The target is an excisionase family DNA binding domain-containing protein from Campylobacter ureolyticus.

Target sequence: MENTITKQTPRMLRASQVAKLYSVSIPTVWRLVASGKLKTIKPTANITLFKADEVDEFFTTDIRTDKKD

Starting antibody Fv, numbered sequentially along each chain: VH: QVQLVQSGGEVKKPGASVKVSCKASGYTFTNYTISWVRQAPGQGLEWMGWINPNYGFTNYEQKFQGRVTMTTDTSTGTAYMELRSLTSDDTAVYYCARLVPSKSSKSGIFALGVWGQGTTVTVSS VL: DIQLTQSPDSLAVSLGERATINCKSSQSLFRSTSQKYVLAWYQQKPGQPPKLLIYWASTRASGVPDRFSGSGSGTDFTLTISSLQAEDVAVYYCQQSLLGLRTFGGGTKVDIK

In silico complex, binder last:
């Protein structure tokens, strides 16, 4: 199930949505968090979210290595 | 100069497989996905999927799931797309493509600015 | 899945006249962190790969003549060629790059009337 939030607020994804959108397992999503490749936001202690733009950029390009200029 | 150079055209019989190569140059190969897009004669562009060469992650359009395998060889900077169990409906020009560079997530362009020249695959008996 | 519907399927426009191509998305293409609509337009001439014209709905790619402009927001987008030239005879595609799988519009063929 794709849950795309189309308001002017940042589009947020749960780990299960990341896994589905990018064809990886949920444990892989958490391993990417643990290794610092994906960043999370915790609005509460029980809720962990991902910024959709940052996730998409990670999977499609490693923008952190396109430094300078 | 960023370039994507694809392998030559192929003629295949139904039921065979085809493997198209896409040689990348002029940039750090592992920094960007390679996307594959095909176009049947007289028809529109059809997104097939992509591969992230740094981590090996792939994402395939549902209609190709189970029939397509995308791989890379990072030592040569080459991406491959293999399509199996070919039918006449797979006759198309196959393109590889890469995103326009971006400096940050806030300035991410997310558009395919670099394209290979295309590889014609013809499936006929 | 995000569906893109282009209209018309084809149009014929006199040299020097305006061509207008529409693309409608099943979902908003807004990315709030970038404040951009992630909608691109491509031109494809026979026997050639597609060429990027417009990204972020309205930004011309490098080297694209200023007669090409993109507009729109939310789900409704337009490519305009303000004064059609002979070399603009091509098929034009919109494409969304919001997240996950990408999709293309069905294409719009532009011919000279």
């Amino acid at each position: 199930m794709e849950n795309t939030i189309t308001k002017q607020t940042p589009r947020m994804l749960r780990a299960s949505q990341v896994a589905k959108l990018y064809s990886v397992s949920i444990p892989t999503v958490w391993r990417l968090v643990a290794s610092g490749k994906l960043k999370t936001i915790k609005p509460t202690a029980n809720i962990t979210l991902f910024k959709a733009d940052e996730v998409d950029e990670f999977f499609t390009t490693d923008i952190r290595t396109d430094k300078k200029d | 100069q960023v370039q994507l150079v694809q392998s030559g055209g192929e003629v295949k019989k139904p039921g065979a497989s085809v493997k198209v190569s896409c040689k990348a140059s002029g940039y750090t190969f592992t920094n960007y996905t390679i996307s594959w897009v095909r176009q049947a004669p007289g028809q529109g562009l059809e997104w097939m999927g992509w591969i992230n060469p740094n981590y090996g992650f792939t994402n395939y359009e549902q209609k190709f799931q189970g029939r397509v395998t995308m791989t890379t060889d990072t030592s040569t900077g080459t991406a491959y797309m293999e399509l199996r169990s070919l039918t006449s409906d797979d006759t198309a020009v196959y393109y590889c493509a890469r995103l326009v560079p971006s400096k940050s997530s806030k300035s991410g362009i997310f558009a395919l600015g670099v394209w290979g020249q295309g590889t014609t695959v013809t499936v006929s008996s | 899945d995000i569906q893109l519907t282009q209209s018309p399927d084809s149009l014929a426009v006199s040299l020097g006249e305006r061509a207008t191509i529409n693309c409608k998305s099943s979902q908003s293409l807004f990315r709030s962190t970038s404040q951009k609509y992630v909608l691109a337009w491509y031109q494809q001439k026979p026997g050639q790969p597609p060429k990027l014209l417009i990204y972020w709905a309205s930004t011309r790619a490098s080297g694209v003549p200023d007669r090409f402009s993109g507009s729109g927001s939310g789900t409704d987008f337009t490519l305009t060629i303000s004064s059609l030239q002979a070399e603009d005879v091509a098929v034009y595609y919109c494409q969304q790059s919001l997240l996950g799988l990408r999709t293309f519009g069905g294409g719009t063929k532009v011919d000279i009337k």

All structures and binding effects here are model predictions, and experiments might show otherwise.

The first variant changes heavy-chain threonine 58 to arginine and light-chain arginine 31 to proline. It is predicted to bind far worse than the starting design, which remains the template. No reliable pose emerges, but proline cannot keep Arg31's salt bridge to target Asp56, a likelier cost than losing the peripheral Thr58.

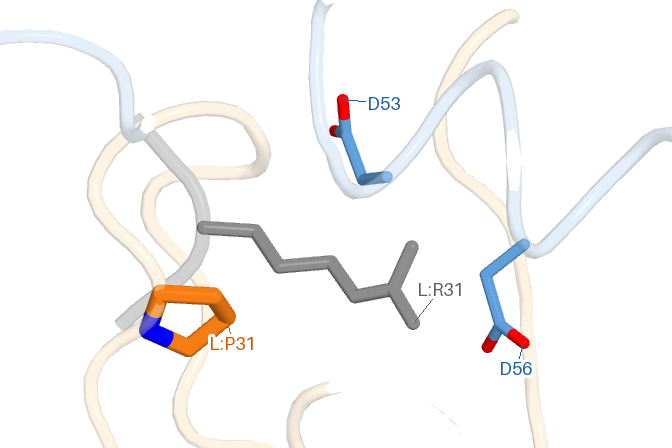
Light-chain arginine 31 to proline beside target Asp53 and Asp56, with the old side chain gray, the new orange and target residues blue. Here and below, any dashes link polar atoms that lie close in one sampled model; the text counts only contacts that most of the models share.

Changing heavy-chain tyrosine 55 to glutamine, with light-chain phenylalanine 30 to leucine, glutamine 35 to phenylalanine and leucine 98 to tryptophan, greatly loosens modelled binding. In the template, Tyr55 lies against target Lys37 and Phe58, Phe30 against target Gln8, and Leu98 against target Arg11. Without a dependable pose, no substitution can be singled out.

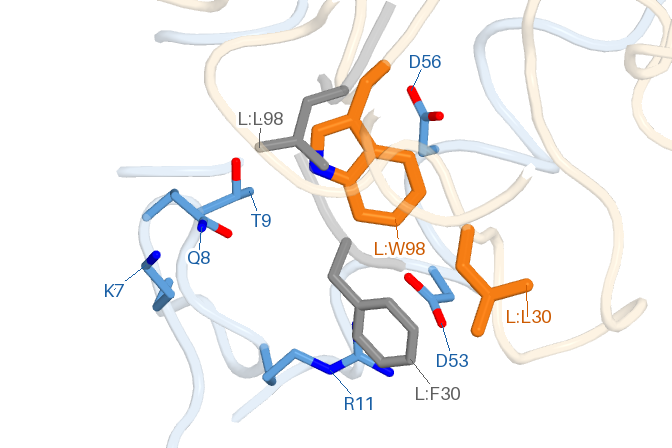
Light-chain leucine 98 to tryptophan and phenylalanine 30 to leucine, near target Gln8 and Arg11.

With heavy-chain phenylalanine 57 to tyrosine and asparagine 59 to aspartate, plus light-chain serine 32 to tryptophan and leucine 98 to isoleucine, predicted binding is much looser. The pose is uncertain. Phe57 occupies a largely hydrophobic patch of target Val24, Thr28, Leu32, Phe58 and Phe59, which may resist a hydroxyl, and aspartate cannot donate Asn59's hydrogen bond to the target Leu21 backbone.

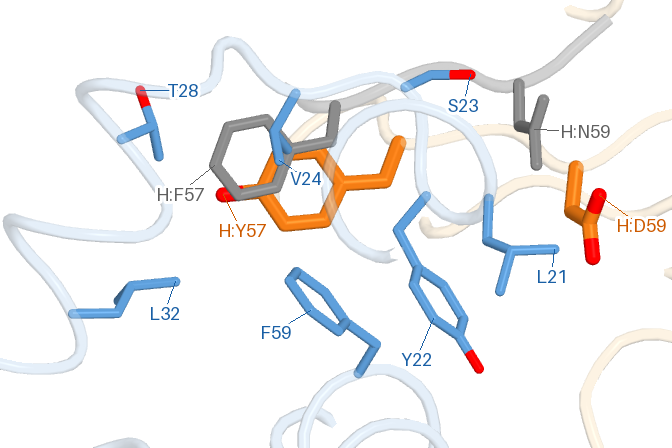
Heavy-chain phenylalanine 57 to tyrosine and asparagine 59 to aspartate, near target Leu21, Val24 and Phe59.

The prediction for heavy-chain threonine 33 to aspartate with light-chain serine 32 to leucine is a large loss. Thr33 rests on and hydrogen-bonds to target Thr60, while Ser32 meets target Pro10. Burying a charge against Thr60 may be costly, though no trustworthy pose confirms this.

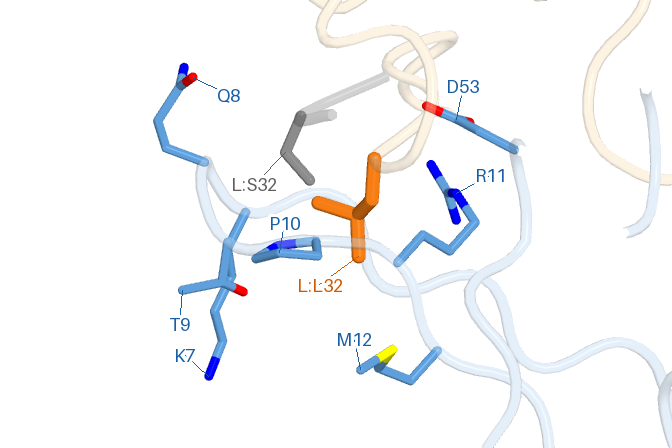
Light-chain serine 32 to leucine, overlaid on the earlier pose near target Pro10 and Asp53.

A variant combining heavy-chain asparagine 31 to aspartate, tyrosine 55 to leucine and lysine 103 to aspartate with light-chain leucine 99 to tyrosine seems, in the model, to bind less strongly. Its placement is unresolved. Both aspartates would lie near the target's acidic Asp62 or Asp66, suggesting repulsion, and the other substitutions alter side chains that meet target Phe58 and Leu21.

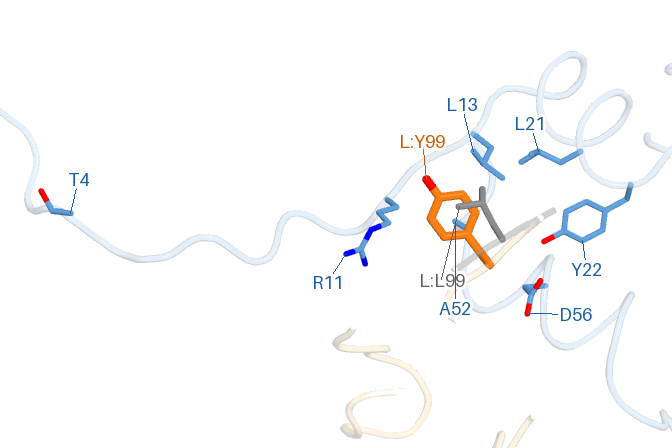
Light-chain leucine 99 to tyrosine, near target Leu21, Tyr22 and Asp56.

Heavy-chain lysine 103 to serine with light-chain arginine 102 to isoleucine is predicted to be very harmful. Lys103 only grazes the target, whereas Arg102 forms a salt bridge with target Asp56. The pose is unreliable, but removing that charge with no replacement may explain the loss.

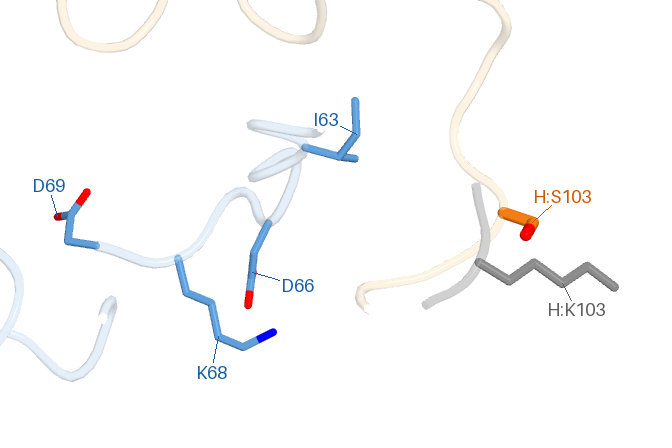
Heavy-chain lysine 103 to serine, near target Asp66, Lys68 and Asp69.

The variant with heavy-chain threonine 33 to isoleucine and light-chain serine 28 to asparagine is predicted to bind better, and becomes the template. Ile33, in CDR-H1, still rests on target Thr60 without threonine's hydrogen bonds, suggesting that nonpolar contact suffices there. The Asn28 backbone gains a hydrogen bond to target Arg11, so either substitution could be responsible.

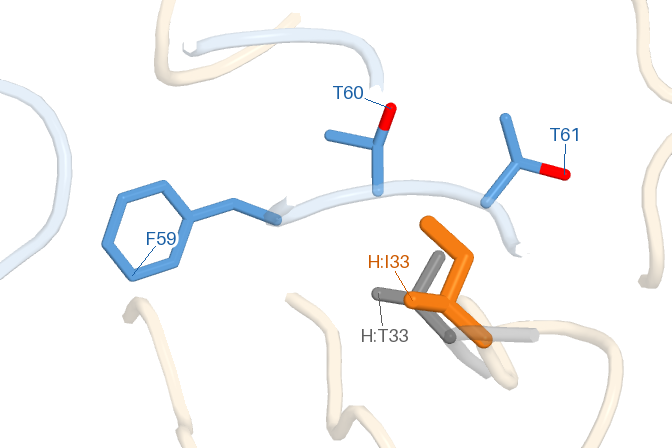
Heavy-chain threonine 33 to isoleucine, beside target Phe59, Thr60 and Thr61.

Modelling suggests that heavy-chain phenylalanine 57 to isoleucine with leucine 99 to glycine sharply loosens binding. No clear pose results. Isoleucine probably cannot span the patch from target Val24 to Phe59, and glycine may destabilize CDR-H3, although Leu99 itself scarcely reaches the target.

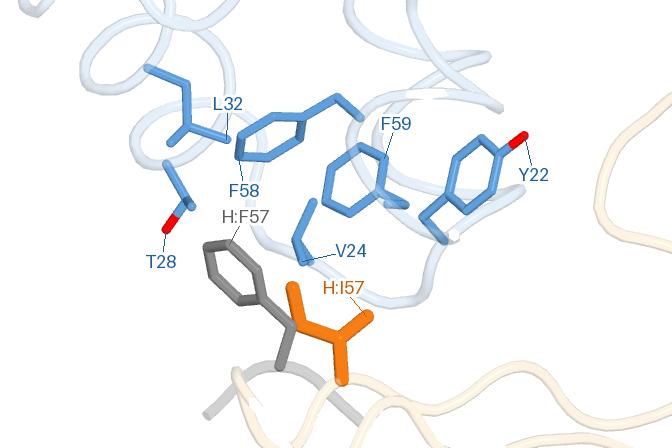
Heavy-chain phenylalanine 57 to isoleucine, among target Val24, Leu32, Phe58 and Phe59.

For heavy-chain asparagine 59 to serine, with light-chain glutamine 35 to glutamate, tyrosine 37 to threonine and arginine 102 to asparagine, computed binding is far looser. Serine appears too short to keep the hydrogen bonds to target Leu21 and Ser23, and Asn102 loses the bridge to target Asp56. The pose shifts, drawing heavy-chain Phe57 away from target Thr28 and Leu32.

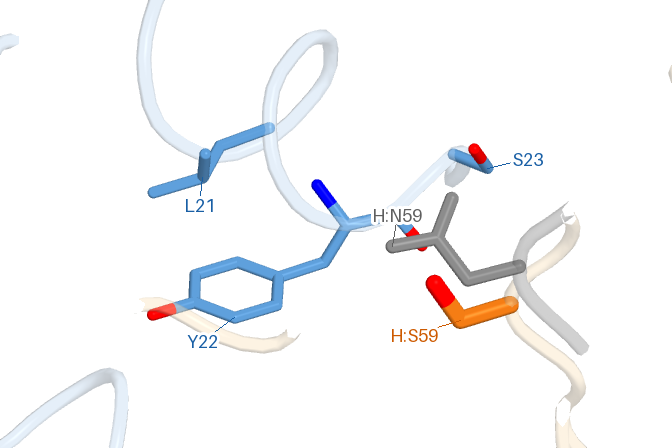
Heavy-chain asparagine 59 to serine, beside target Leu21, Tyr22 and Ser23.

The prediction for heavy-chain isoleucine 109 to leucine and phenylalanine 110 to lysine, with light-chain phenylalanine 30 to isoleucine and arginine 102 to tyrosine, is a gain, and all are carried forward. Phe110 lay against target Glu57 and Thr61. In a shifted pose, Lys110 lies along target Thr60 and Thr61 and forms a salt bridge with Asp56. Tyr102 and Ile30 make no stable contact, and Leu109 very little. Lys110 plausibly takes over Arg102's role, which would explain why removing that arginine is tolerated here.

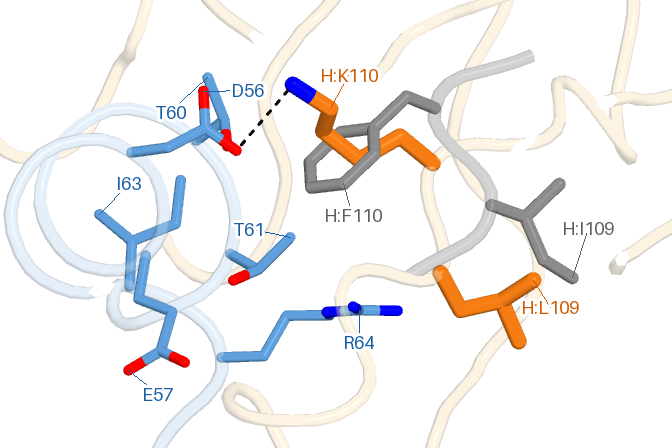
Heavy-chain phenylalanine 110 to lysine and isoleucine 109 to leucine, near target Asp56, Thr60 and Thr61.

Heavy-chain asparagine 54 to isoleucine with light-chain glycine 100 to valine appears to bind much less strongly in the model. Ile54 has no lasting contact. Val100 meets target Leu21 and Tyr22 but forfeits glycine's backbone hydrogen bonds to target Tyr22 and Asp56, while heavy-chain Asn59 loses its bond to target Ser23. This part of CDR-L3 may have no room for a branched side chain.

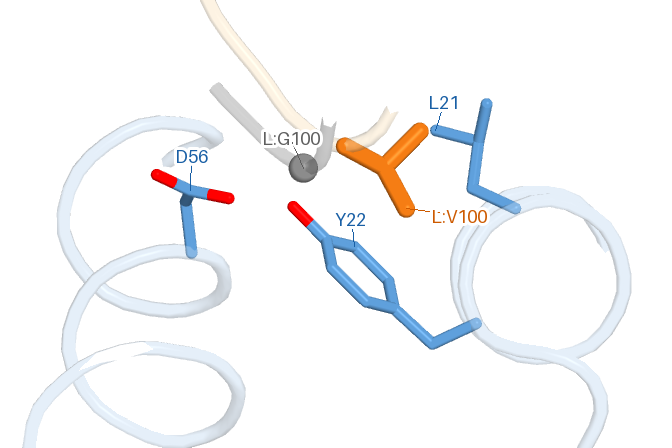
Light-chain glycine 100 to valine, beside target Leu21, Tyr22 and Asp56.

Heavy-chain serine 105 to alanine with light-chain leucine 99 to glycine is computed to be severely harmful, leaving no dependable pose. Alanine lacks the hydroxyl that bonds to target Asp62, and glycine removes the side chain lying against target Thr9, Ala52 and Asp56. Either loss could matter.

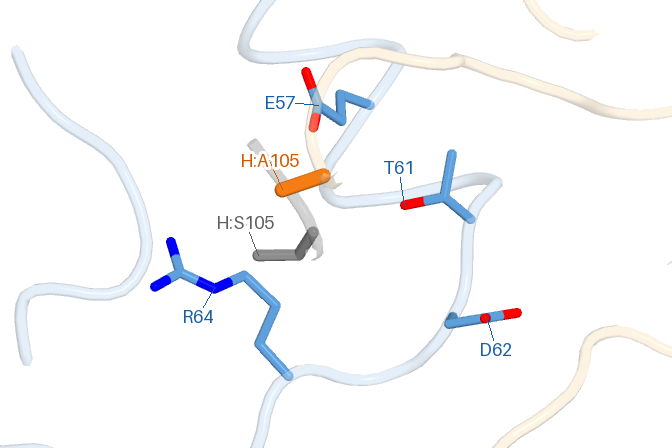
Heavy-chain serine 105 to alanine, near target Thr61 and Asp62.

The variant with heavy-chain tryptophan 50 to aspartate and light-chain arginine 31 to asparagine is expected to bind far worse. Trp50 covers target Tyr22, Phe59 and Thr60, and Arg31 now bridges target Asp56 and Glu57. Although the pose is uncertain, aspartate seems ill suited to that aromatic surface, and neutral asparagine cannot form salt bridges.

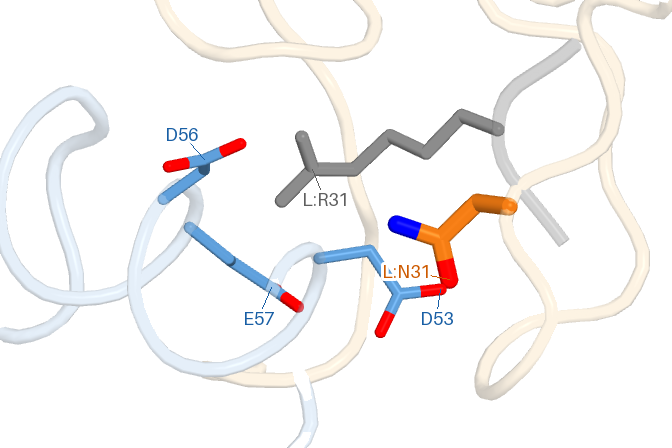
Light-chain arginine 31 to asparagine, facing target Asp53, Asp56 and Glu57.

The modelled complex suggests that heavy-chain asparagine 54 to histidine with valine 100 to tyrosine tightens binding, making this the template. His54 rests its ring on target Ile63, which asparagine only brushed, and heavy-chain Asn31 and Ser102 gain hydrogen bonds to target Thr65 and Arg64. Tyr100, like valine, has no persistent contact, so any contribution from it is probably indirect.

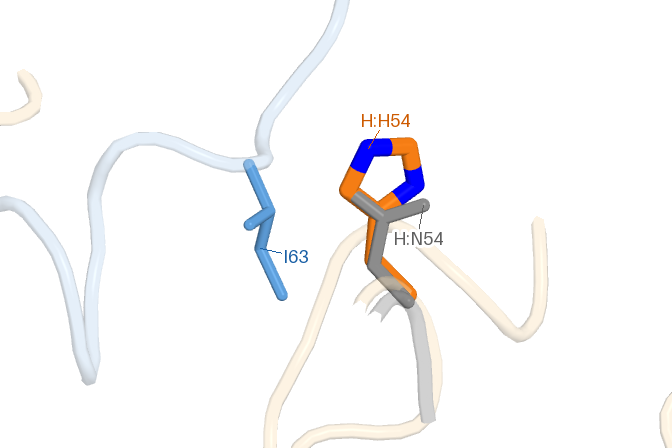
Heavy-chain asparagine 54 to histidine, beside target Ile63.

With heavy-chain asparagine 31 to serine and light-chain leucine 99 to arginine, predicted binding is much looser. The model cannot place the variant reliably. Serine may fall short of Asn31's hydrogen bonds to target Thr65, and arginine puts a positive charge where leucine lay against target Arg11.

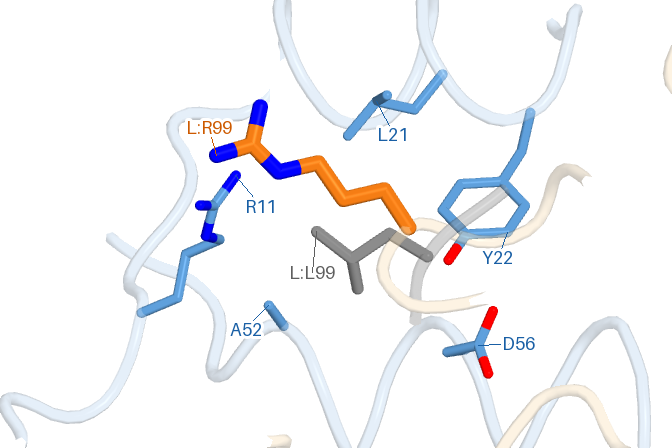
Light-chain leucine 99 to arginine, overlaid on the earlier pose near target Arg11, Ala52 and Asp56.

The prediction for heavy-chain proline 53 to phenylalanine with tyrosine 100 to tryptophan is a large loss. Neither new ring holds a target contact, yet the pose shifts and heavy-chain Asn31 releases target Arg64 and Thr65. New contacts elsewhere evidently do not compensate, and the added bulk may distort the loops.

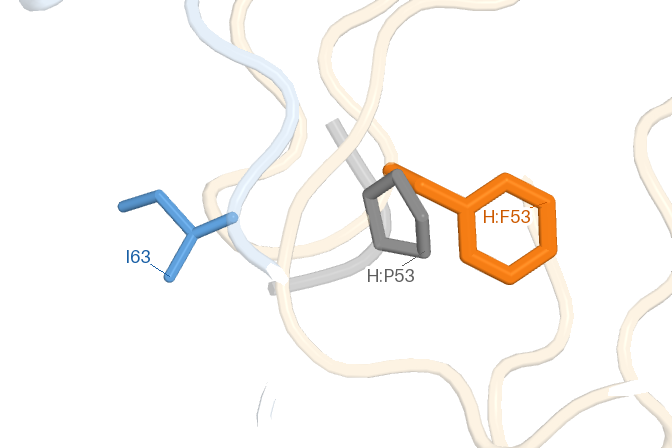
Heavy-chain proline 53 to phenylalanine, near target Ile63.

Heavy-chain tyrosine 55 to phenylalanine with lysine 110 to histidine seems, by prediction, to bind far less strongly. No pose is dependable. Phenylalanine keeps the ring that meets target Lys37, Phe58 and Ile63, so suspicion falls more on histidine, which is short and mostly uncharged, a poor partner for target Asp56.

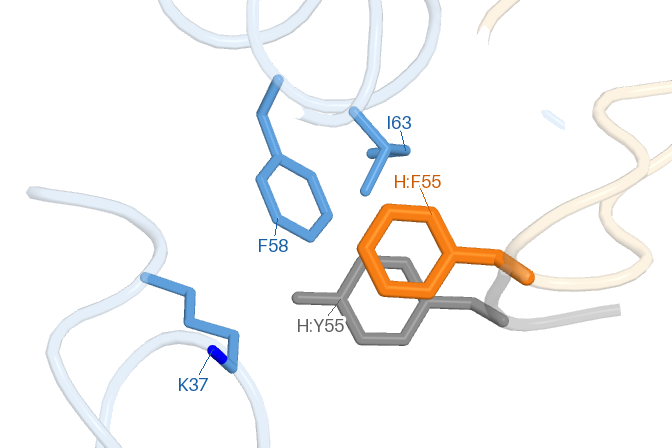
Heavy-chain tyrosine 55 to phenylalanine, beside target Lys37, Phe58 and Ile63.

Heavy-chain asparagine 59 to tyrosine, leucine 99 to aspartate and lysine 110 to glutamine, with light-chain arginine 31 to tyrosine, are together predicted to be very harmful. The pose is again unresolved. Both charges that pair with target Asp56 are removed, and tyrosine probably cannot reproduce Asn59's bonds to target Leu21 and Ser23.

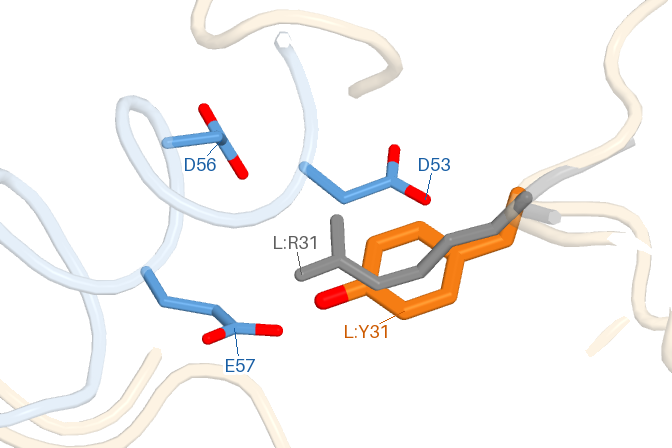
Light-chain arginine 31 to tyrosine, overlaid on the earlier pose near target Asp53, Asp56 and Glu57.

The best design carries heavy-chain Ile33, His54, Tyr100, Leu109 and Lys110 with light-chain Asn28, Ile30 and Tyr102. It has a confidently modelled interface and is predicted to bind far better than the starting design.

Final sequence: VH: QVQLVQSGGEVKKPGASVKVSCKASGYTFTNYIISWVRQAPGQGLEWMGWINPHYGFTNYEQKFQGRVTMTTDTSTGTAYMELRSLTSDDTAVYYCARLYPSKSSKSGLKALGVWGQGTTVTVSS VL: DIQLTQSPDSLAVSLGERATINCKSSQNLIRSTSQKYVLAWYQQKPGQPPKLLIYWASTRASGVPDRFSGSGSGTDFTLTISSLQAEDVAVYYCQQSLLGLYTFGGGTKVDIK

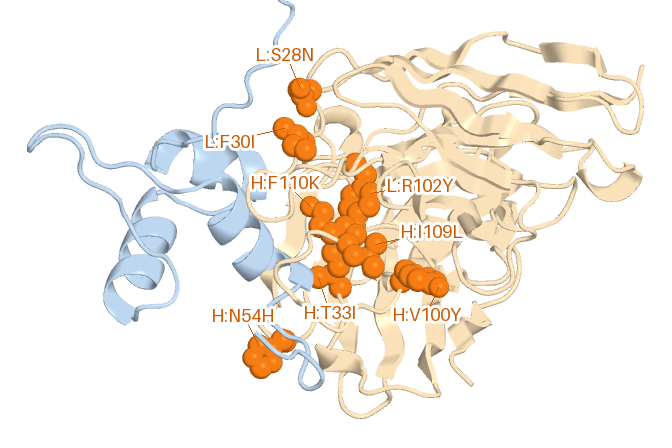
The final complex, with the target pale blue, the binder pale orange and side chains that differ from the start as orange spheres.

Because substitutions always come in groups, the preferences at each position are inferences. The predictions favor long, positively charged side chains at light-chain 31 and heavy-chain 110, facing the target's acidic Asp53, Asp56 and Glu57. They favor heavy-chain Trp50, Tyr55 and Phe57 over the hydrophobic surface around target Tyr22, Phe58 and Phe59, with heavy-chain Ile33 on target Thr60, His54 on target Ile63 and light-chain Leu99 near target Ala52. Hydrogen bonds from heavy-chain Asn31, Asn59 and Ser105 and the light-chain Gly100 backbone complete the interface. The predictions disfavor removing a partner of target Asp56 without replacing it, adding aspartate near acidic or nonpolar target surfaces, shrinking or adding polarity to heavy-chain Phe57, and placing bulk at heavy-chain 53 or light-chain 100.